The target is ferrous iron transport protein A, a bacterial protein, and the binder is a nanobody. Residues are numbered sequentially along each chain, not by an antibody scheme.

Target: MPLAMTGPGQEVVLKAINWGPKMKKRLQDMGLTPGVKVSVISNNNNGAFILDVRGSRLVLGGMVAHQILVDIA

Starting nanobody: QVQLQESGGGLVQPGGSLRLSCAASGSISSTNLVGWYRQTPGNQRELVATISSGGTTWYADSLKGRFTISRENAENTVYLQMNSLKPEDTAIYYCKYINFYPDGRHPSYWGQGTQVTVSS

Backbone model:
Amino acid sequence: MPLAMTGPGQEVVLKAINWGPKMKKRLQDMGLTPGVKVSVISNNNNGAFILDVRGSRLVLGGMVAHQILVDIA
Amino acid sequence: QVQLQESGGGLVQPGGSLRLSCAASGSISSTNLVGWYRQTPGNQRELVATISSGGTTWYADSLKGRFTISRENAENTVYLQMNSLKPEDTAIYYCKYINFYPDGRHPSYWGQGTQVTVSS
Repeated sequence: MPLAMTGPGQEVVLKAINWGPKMKKRLQDMGLTPGVKVSVISNNNNGAFILDVRGSRLVLGGMVAHQILVDIA
Repeated sequence: QVQLQESGGGLVQPGGSLRLSCAASGSISSTNLVGWYRQTPGNQRELVATISSGGTTWYADSLKGRFTISRENAENTVYLQMNSLKPEDTAIYYCKYINFYPDGRHPSYWGQGTQVTVSS
């Protein structure tokens, strides 16, 4: 499912990043690697997605997040 | 700022087909994501299918290719073609629209729902 359809408290697993190679590499370097567990901390309409990835906080804007696919853990 | 009007629900026999529509009006961003959800009494809404403004689709595994999501951008309308309908597909179907803006805002909007009933 799209990451943008998730809410706070959900635990998901990264499935795909539907961006070009440069953005995909950037996101992977930040910890979004295939199969990584992601906890959704915040998803409010006026702010970024705040995620917990490998124990670190990751902040993604909606434009970046809308092409990220996850599976429910 | 976005108004959604769902239509196309109704009563259908098992094996039949329905086409749901979600017509959007108002301030639609060029980057958006539309999803169809369904809900049965006493259960949470289940995401069924999504389509991005760029045409990228996603489907829940439980549907096994029976449903097809599509969009007509000129009319701001998203469709859900539902084939080989089963009694278990009986639910209220809702569309959800998410606008994405360069500043990171992503407001979302829900339709009022349309009933789909599949009875033998």

All structures and outcomes here are computed, and none has been measured.

The starting design covers three neighboring patches. Binder L33, Y37, L47, T50, W58 and I98 gather around the target's largely nonpolar N-terminus: M1, P2, A4 and M5. Binder T31, F100 and P102 rest on the target helix bearing G62, M63 and H66, with F100 also reaching target A4. In CDR3, R105 and H106 meet the target's asparagine-rich loop, N43 to G47. Each trial alters the working design, the best one so far.

What happens with T50L and R105M? In the binder, T50 of CDR2 lies against target P2 and M5, and R105 against target N46. Predicted binding is greatly reduced. The model finds no reliable placement, so the cost could come from either the extra bulk at 50 or the lost charge at 105.

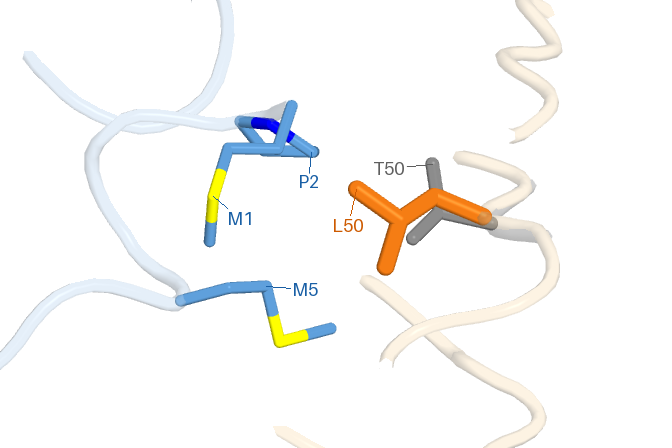
T50L overlaid on the earlier pose near target M1, P2 and M5, with the old side chain gray, the new one orange and target residues blue. Here and below, any dashes link polar atoms that lie close in one sampled model; the text goes by what most predictions agree on, which may be fewer bonds.

How do T31A and L33K fare in CDR1? T31 touches target M63 and H66, while L33 covers target P2 and M5. The pair is predicted to be severely damaging. No dependable pose emerges. Alanine offers less surface, and lysine brings a charge to a greasy patch, either of which might be responsible.

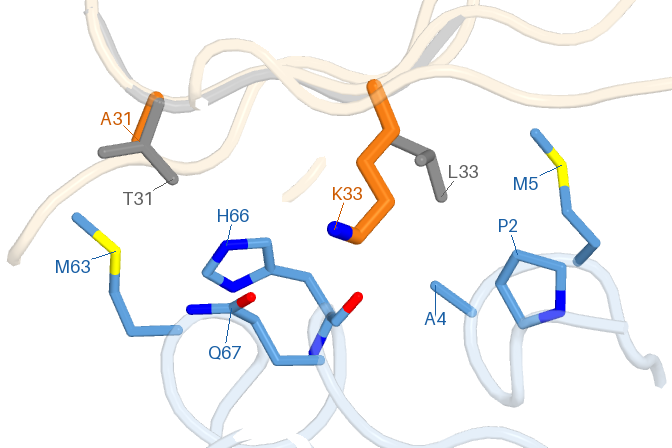
T31A and L33K overlaid on the earlier pose, near target P2, M5, M63 and H66.

What about L33I with R105K? The original leucine meets target P2 and M5, and the arginine target N46. These substitutions are predicted to be tolerated, with no real gain, so the starting design stays. I33 now lies on target M63 and H66, K105 only grazes target G47, and binder T50 hydrogen-bonds to target H66. Keeping a hydrophobe and a positive charge may let new contacts offset lost ones.

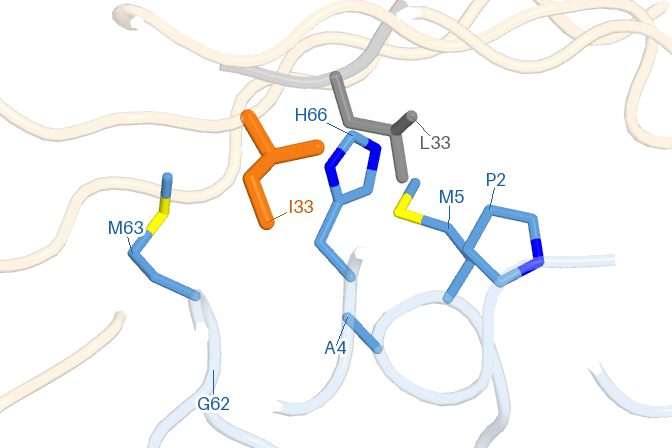
L33I among target P2, M5, M63 and H66.

Where do F100V and R105I lead? F100 spans target A4, G62 and H66, and R105 leans on target N46. By the model, this variant is far less likely to bind. It has no trustworthy pose. Valine may be too short to bridge the two target helices, and isoleucine may suit the polar loop poorly.

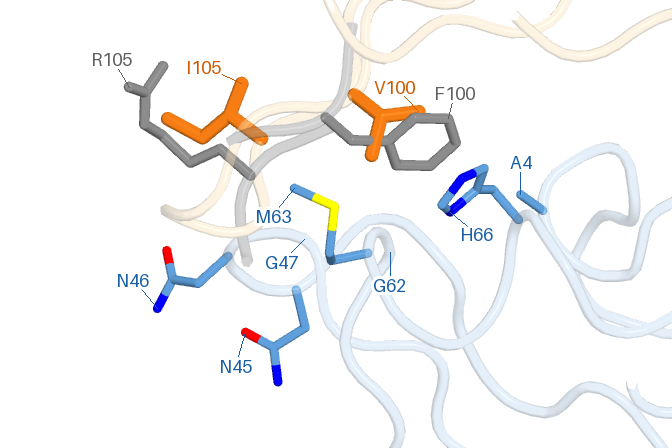
F100V and R105I with target A4, N46, G62 and H66.

What follows from L33P and H106Y? L33 sits on target P2 and M5. H106 touches target N43, N45 and F49 and hydrogen-bonds to the backbone of that loop. Predicted binding is reduced. P33 keeps the leucine's partners, and Y106 bonds to target N43 and G47, but the backbone bonds to target N44 and N45 disappear. The larger ring may fit less neatly, or proline may strain CDR1.

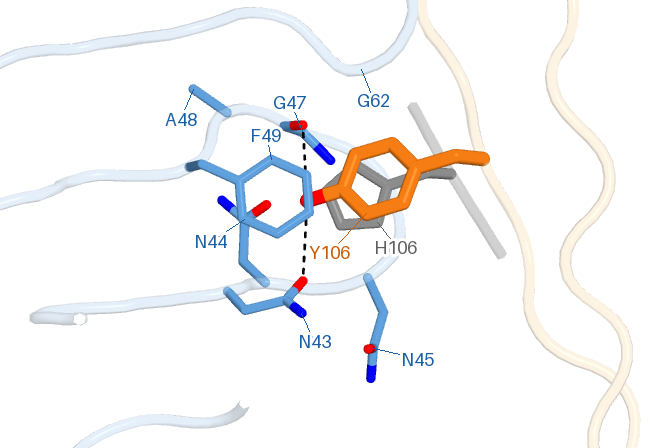
H106Y beside target N43, N45, G47 and F49.

And if the same positions become L33H and H106P? Again the leucine starts on target P2 and M5, and the histidine in the target's asparagine loop. The change is predicted to be damaging. The nanobody docks differently, with H33 still on target P2 and M5 but P106 making no lasting contact. Proline has neither a backbone NH nor a polar ring, which plausibly costs the hold on the loop.

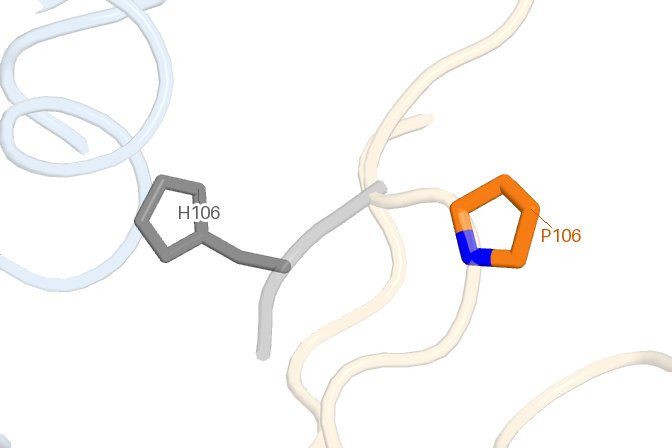
H106P, with the earlier binder overlaid on the variant's pose and no target residue near enough to draw.

What do T31I and S108F do? T31 rests on target M63 and H66, while S108 in CDR3 just brushes target N45. Predicted binding is improved, and this becomes the working design. I31 keeps the same partners with a more hydrophobic side chain. F108 lies against target N45 and bonds to it through its own backbone, and binder Y37 gains a hydrogen bond to the backbone of target M5. Better burial at either substituted site could explain the gain.

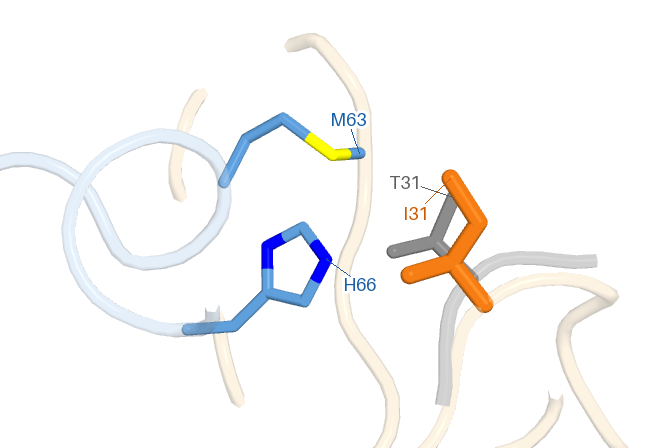
T31I against target M63 and H66.

How does the model treat I98L with P102Y? In CDR3, I98 contacts target A4 and M5, and P102 now scarcely reaches target M63. It rates the variant less likely to bind. L98 keeps its partners and Y102 settles on target M63, but binder Y37 loses both its packing and its hydrogen bond with target M5. That loss may outweigh the added contact.

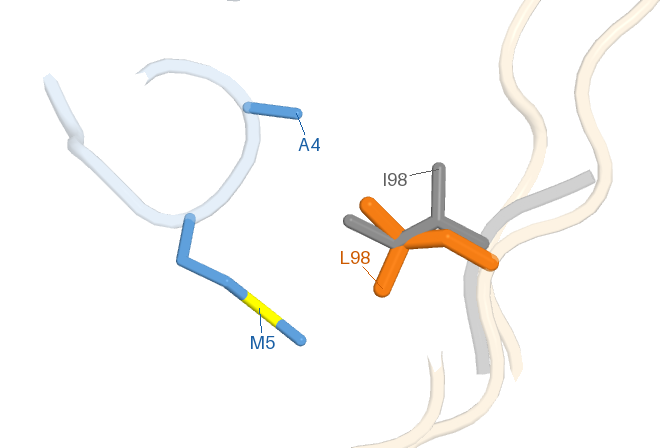
I98L next to target A4 and M5.

What comes of I31Y and G104T? I31 lies on target M63 and H66, and G104 in CDR3 shares a backbone hydrogen bond with target G62. Predicted binding falls sharply. The pose shifts, Y31 hardly meets target M63, and T104 loses the bond, only skimming target N46 and G47. Tyrosine may be too large at 31, or threonine's branch near the backbone may distort CDR3.

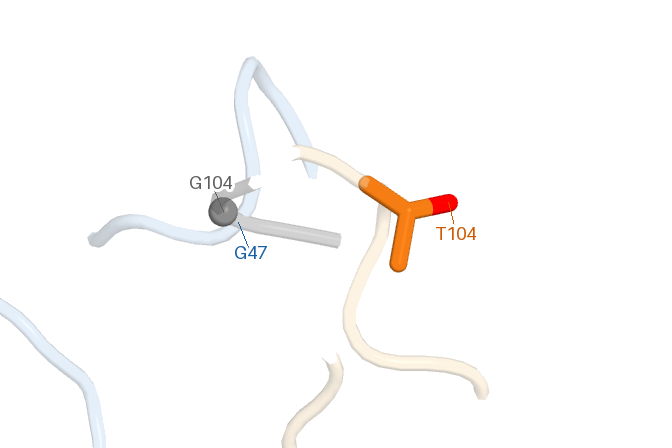
G104T near target G47, with the earlier binder overlaid on the variant's pose.

What is the effect of G104Y with P107K? G104 makes its backbone bond to target G62, and P107 lightly touches target N45 and N46. The pair is predicted to be advantageous and joins I31 and F108 in the working design. Y104 preserves the bond and lays its ring over target G47 and A48, whose minimal side chains probably leave room for it. Binder R105 gains a hydrogen bond to target N46, and H106 rearranges its contacts. K107 barely engages the target, though removing proline could help the loop settle.

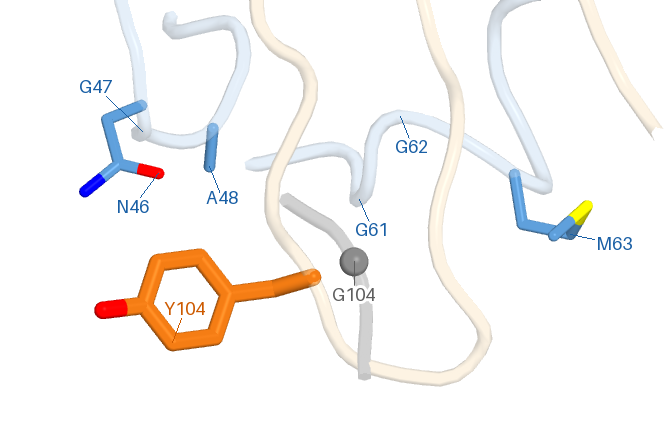
G104Y with target G47, A48 and G62.

How about I31M and L33G? I31 covers target M63 and H66, and L33 target P2 and M5. The model makes binding much less likely. M31 retains only target M63, G33 leaves the N-terminal patch, and binder I98 loses target A4. Removing the leucine side chain probably leaves a gap, although the methionine may contribute.

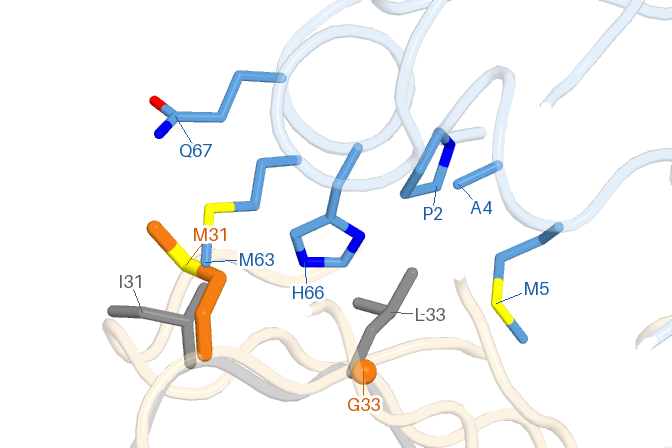
I31M and L33G with target P2, M5, M63 and H66.

What results from F100Y and F108W? F100 touches target A4, G62, M63 and H66, while F108 packs and bonds with target N45. Predicted binding is reduced. W108 spreads across target N43 to N45, but Y100 loses target A4, and binder R105 and H106 give up some loop contacts. Either enlarged side chain could be nudging CDR3 out of place.

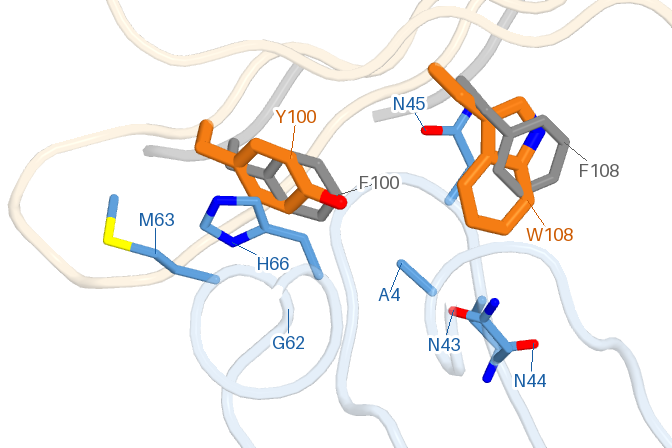
F100Y and F108W with target A4, N43 to N45, G62 and H66.

What if the substitutions are R105Q and H106L? R105 hydrogen-bonds to target N46. H106 touches target N43 and F49 and bonds to the backbone of target N43, N46 and G47. This is predicted to be highly damaging. The model cannot place the nanobody with confidence. Leucine cannot make side-chain hydrogen bonds and glutamine lacks the charge, so the polar network probably suffers.

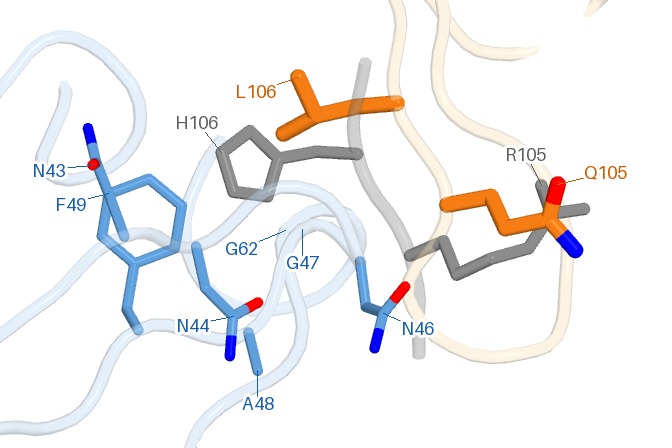
R105Q and H106L by target N43, N46, G47 and F49.

How do T50W and K107H turn out? T50 sits against target P2 and M5, and K107 only grazes target N45 and N46. The variant is less likely to bind, by the model. H107 hydrogen-bonds to both asparagines and W50 keeps its partners, yet binder W58 loses target M1 and P2, and I98 loses target A4. The bulky tryptophan may displace its neighbors.

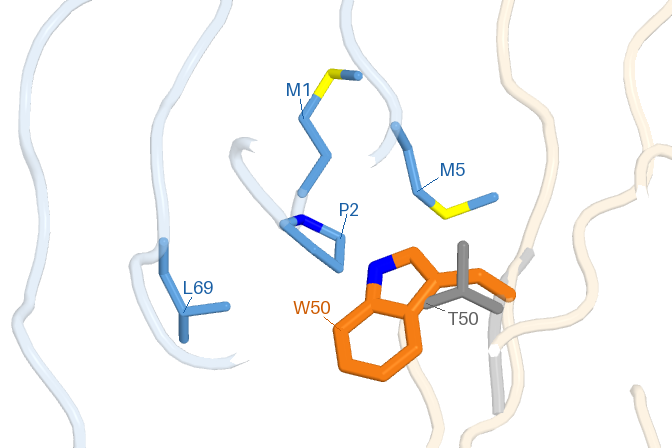
T50W among target M1, P2 and M5.

What do Y101W and F108R bring? Y101 in CDR3 hardly touches target M63, while F108 rests on target N45. Predicted binding is much reduced. W101 stays peripheral. R108 keeps the backbone bond to target N45 but packs and bonds with target N43 instead, as binder H106 loses its packing there and R105 its bond to target N46. Arginine may be competing with the existing network.

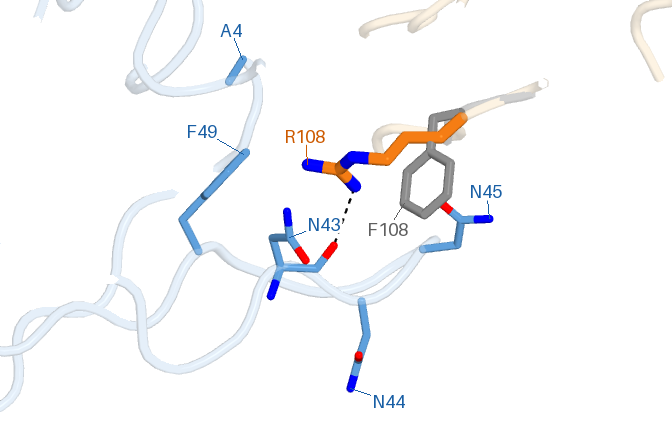
F108R near target N43, N44 and N45.

How does G35Y with K107R behave? G35 in CDR1 lies at the edge of target M5, and K107 at the edge of target N45 and N46. The pair is predicted to be very damaging. No convincing pose is found. Lysine to arginine is chemically mild, so crowding by tyrosine near target M5 seems the likelier cause, though this is not isolated.

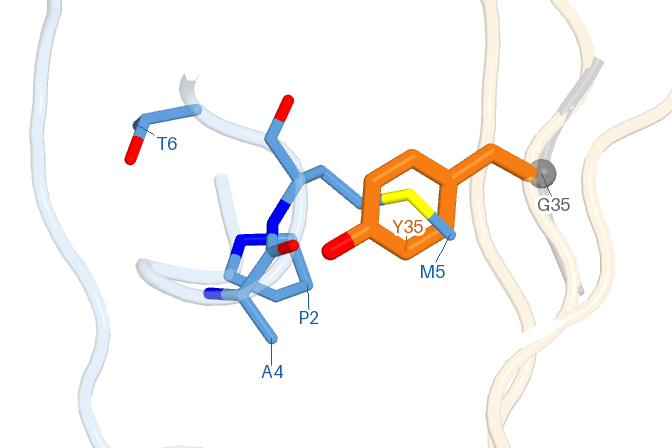
G35Y overlaid on the earlier pose, near target P2, A4 and M5.

What happens when F100Y accompanies K107P? F100 bridges target A4 and the G62 to H66 stretch, and K107 skims the target's asparagine loop. Predicted binding drops steeply. The model settles on no reliable pose. Proline was present in earlier working designs, but it may suit the current CDR3 less well or compound a cost of tyrosine.

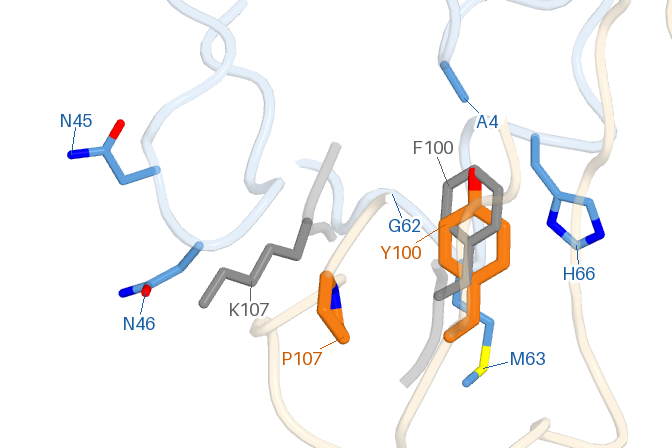
F100Y and K107P with target A4, N45, N46, G62 and H66.

What of L33F with F100L? L33 contacts target P2 and M5, and F100 target A4, G62, M63 and H66. By the model, binding becomes far less likely. F33 trades target M5 for H66, while L100 loses target A4 and M63. Both remain hydrophobic, which suggests that shape matters here as well as greasiness.

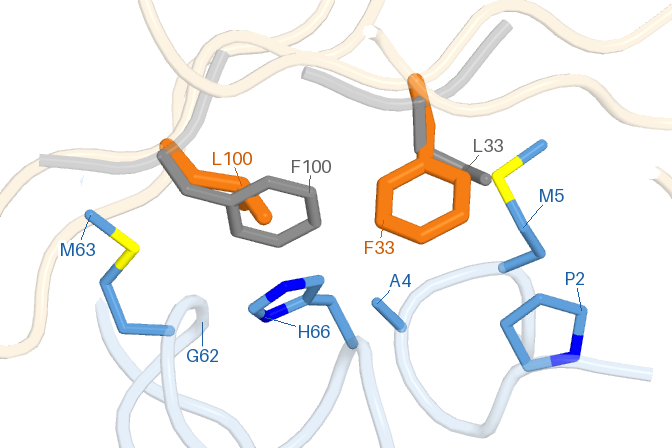
L33F and F100L among target P2, A4, M5, M63 and H66.

Where do I31L and F100Y leave the design? Both original residues touch target M63 and H66, and F100 also reaches target A4 and G62. Predicted binding is greatly reduced. L31 keeps its partners, but Y100 again loses target A4, and binder R105 and H106 lose packing on the loop. F100Y has fared poorly with every partner substitution, suggesting that its hydroxyl is unwelcome, though it is never tried alone.

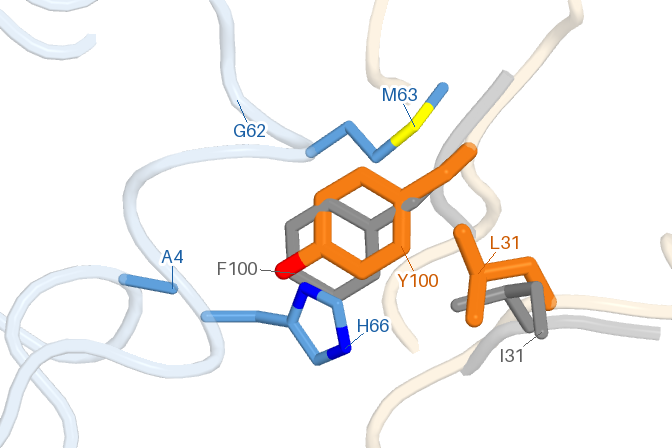
I31L and F100Y with target A4, G62, M63 and H66.

The best design overall carries T31I, G104Y, P107K and S108F. It has a confidently modelled interface and is predicted to be far more likely to bind than the start.

Final nanobody: QVQLQESGGGLVQPGGSLRLSCAASGSISSINLVGWYRQTPGNQRELVATISSGGTTWYADSLKGRFTISRENAENTVYLQMNSLKPEDTAIYYCKYINFYPDYRHKFYWGQGTQVTVSS

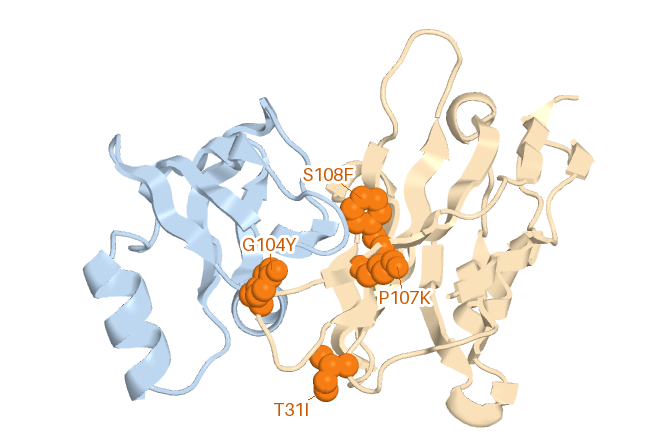
The final complex, with the target pale blue, the binder pale orange and the side chains that differ from the start as orange spheres.

What, then, does this target want? On its N-terminal patch, the predictions favor closely fitted, mostly nonpolar binder side chains: L33 and I98, flanked by L47 and W58, with Y37 bonding to the backbone of target M5 and small residues at 35 and 50. On the target helix carrying M63 and H66, they favor isoleucine at binder 31 and phenylalanine at 100, which also reaches target A4.

At the target's asparagine loop, they favor hydrogen bonding from binder H106 and a positive residue at 105, bordered by the aromatic rings of Y104 over target G47 and A48 and F108 on target N45. Binder K107 accompanies these but makes little contact.

The predictions discourage extra bulk at binder 35 or 50, a charged, aromatic or missing side chain at 33, and replacing F100 or H106, even where a variant gains contacts elsewhere. Because every substitution is tried in a pair, these preferences for individual positions remain inferences.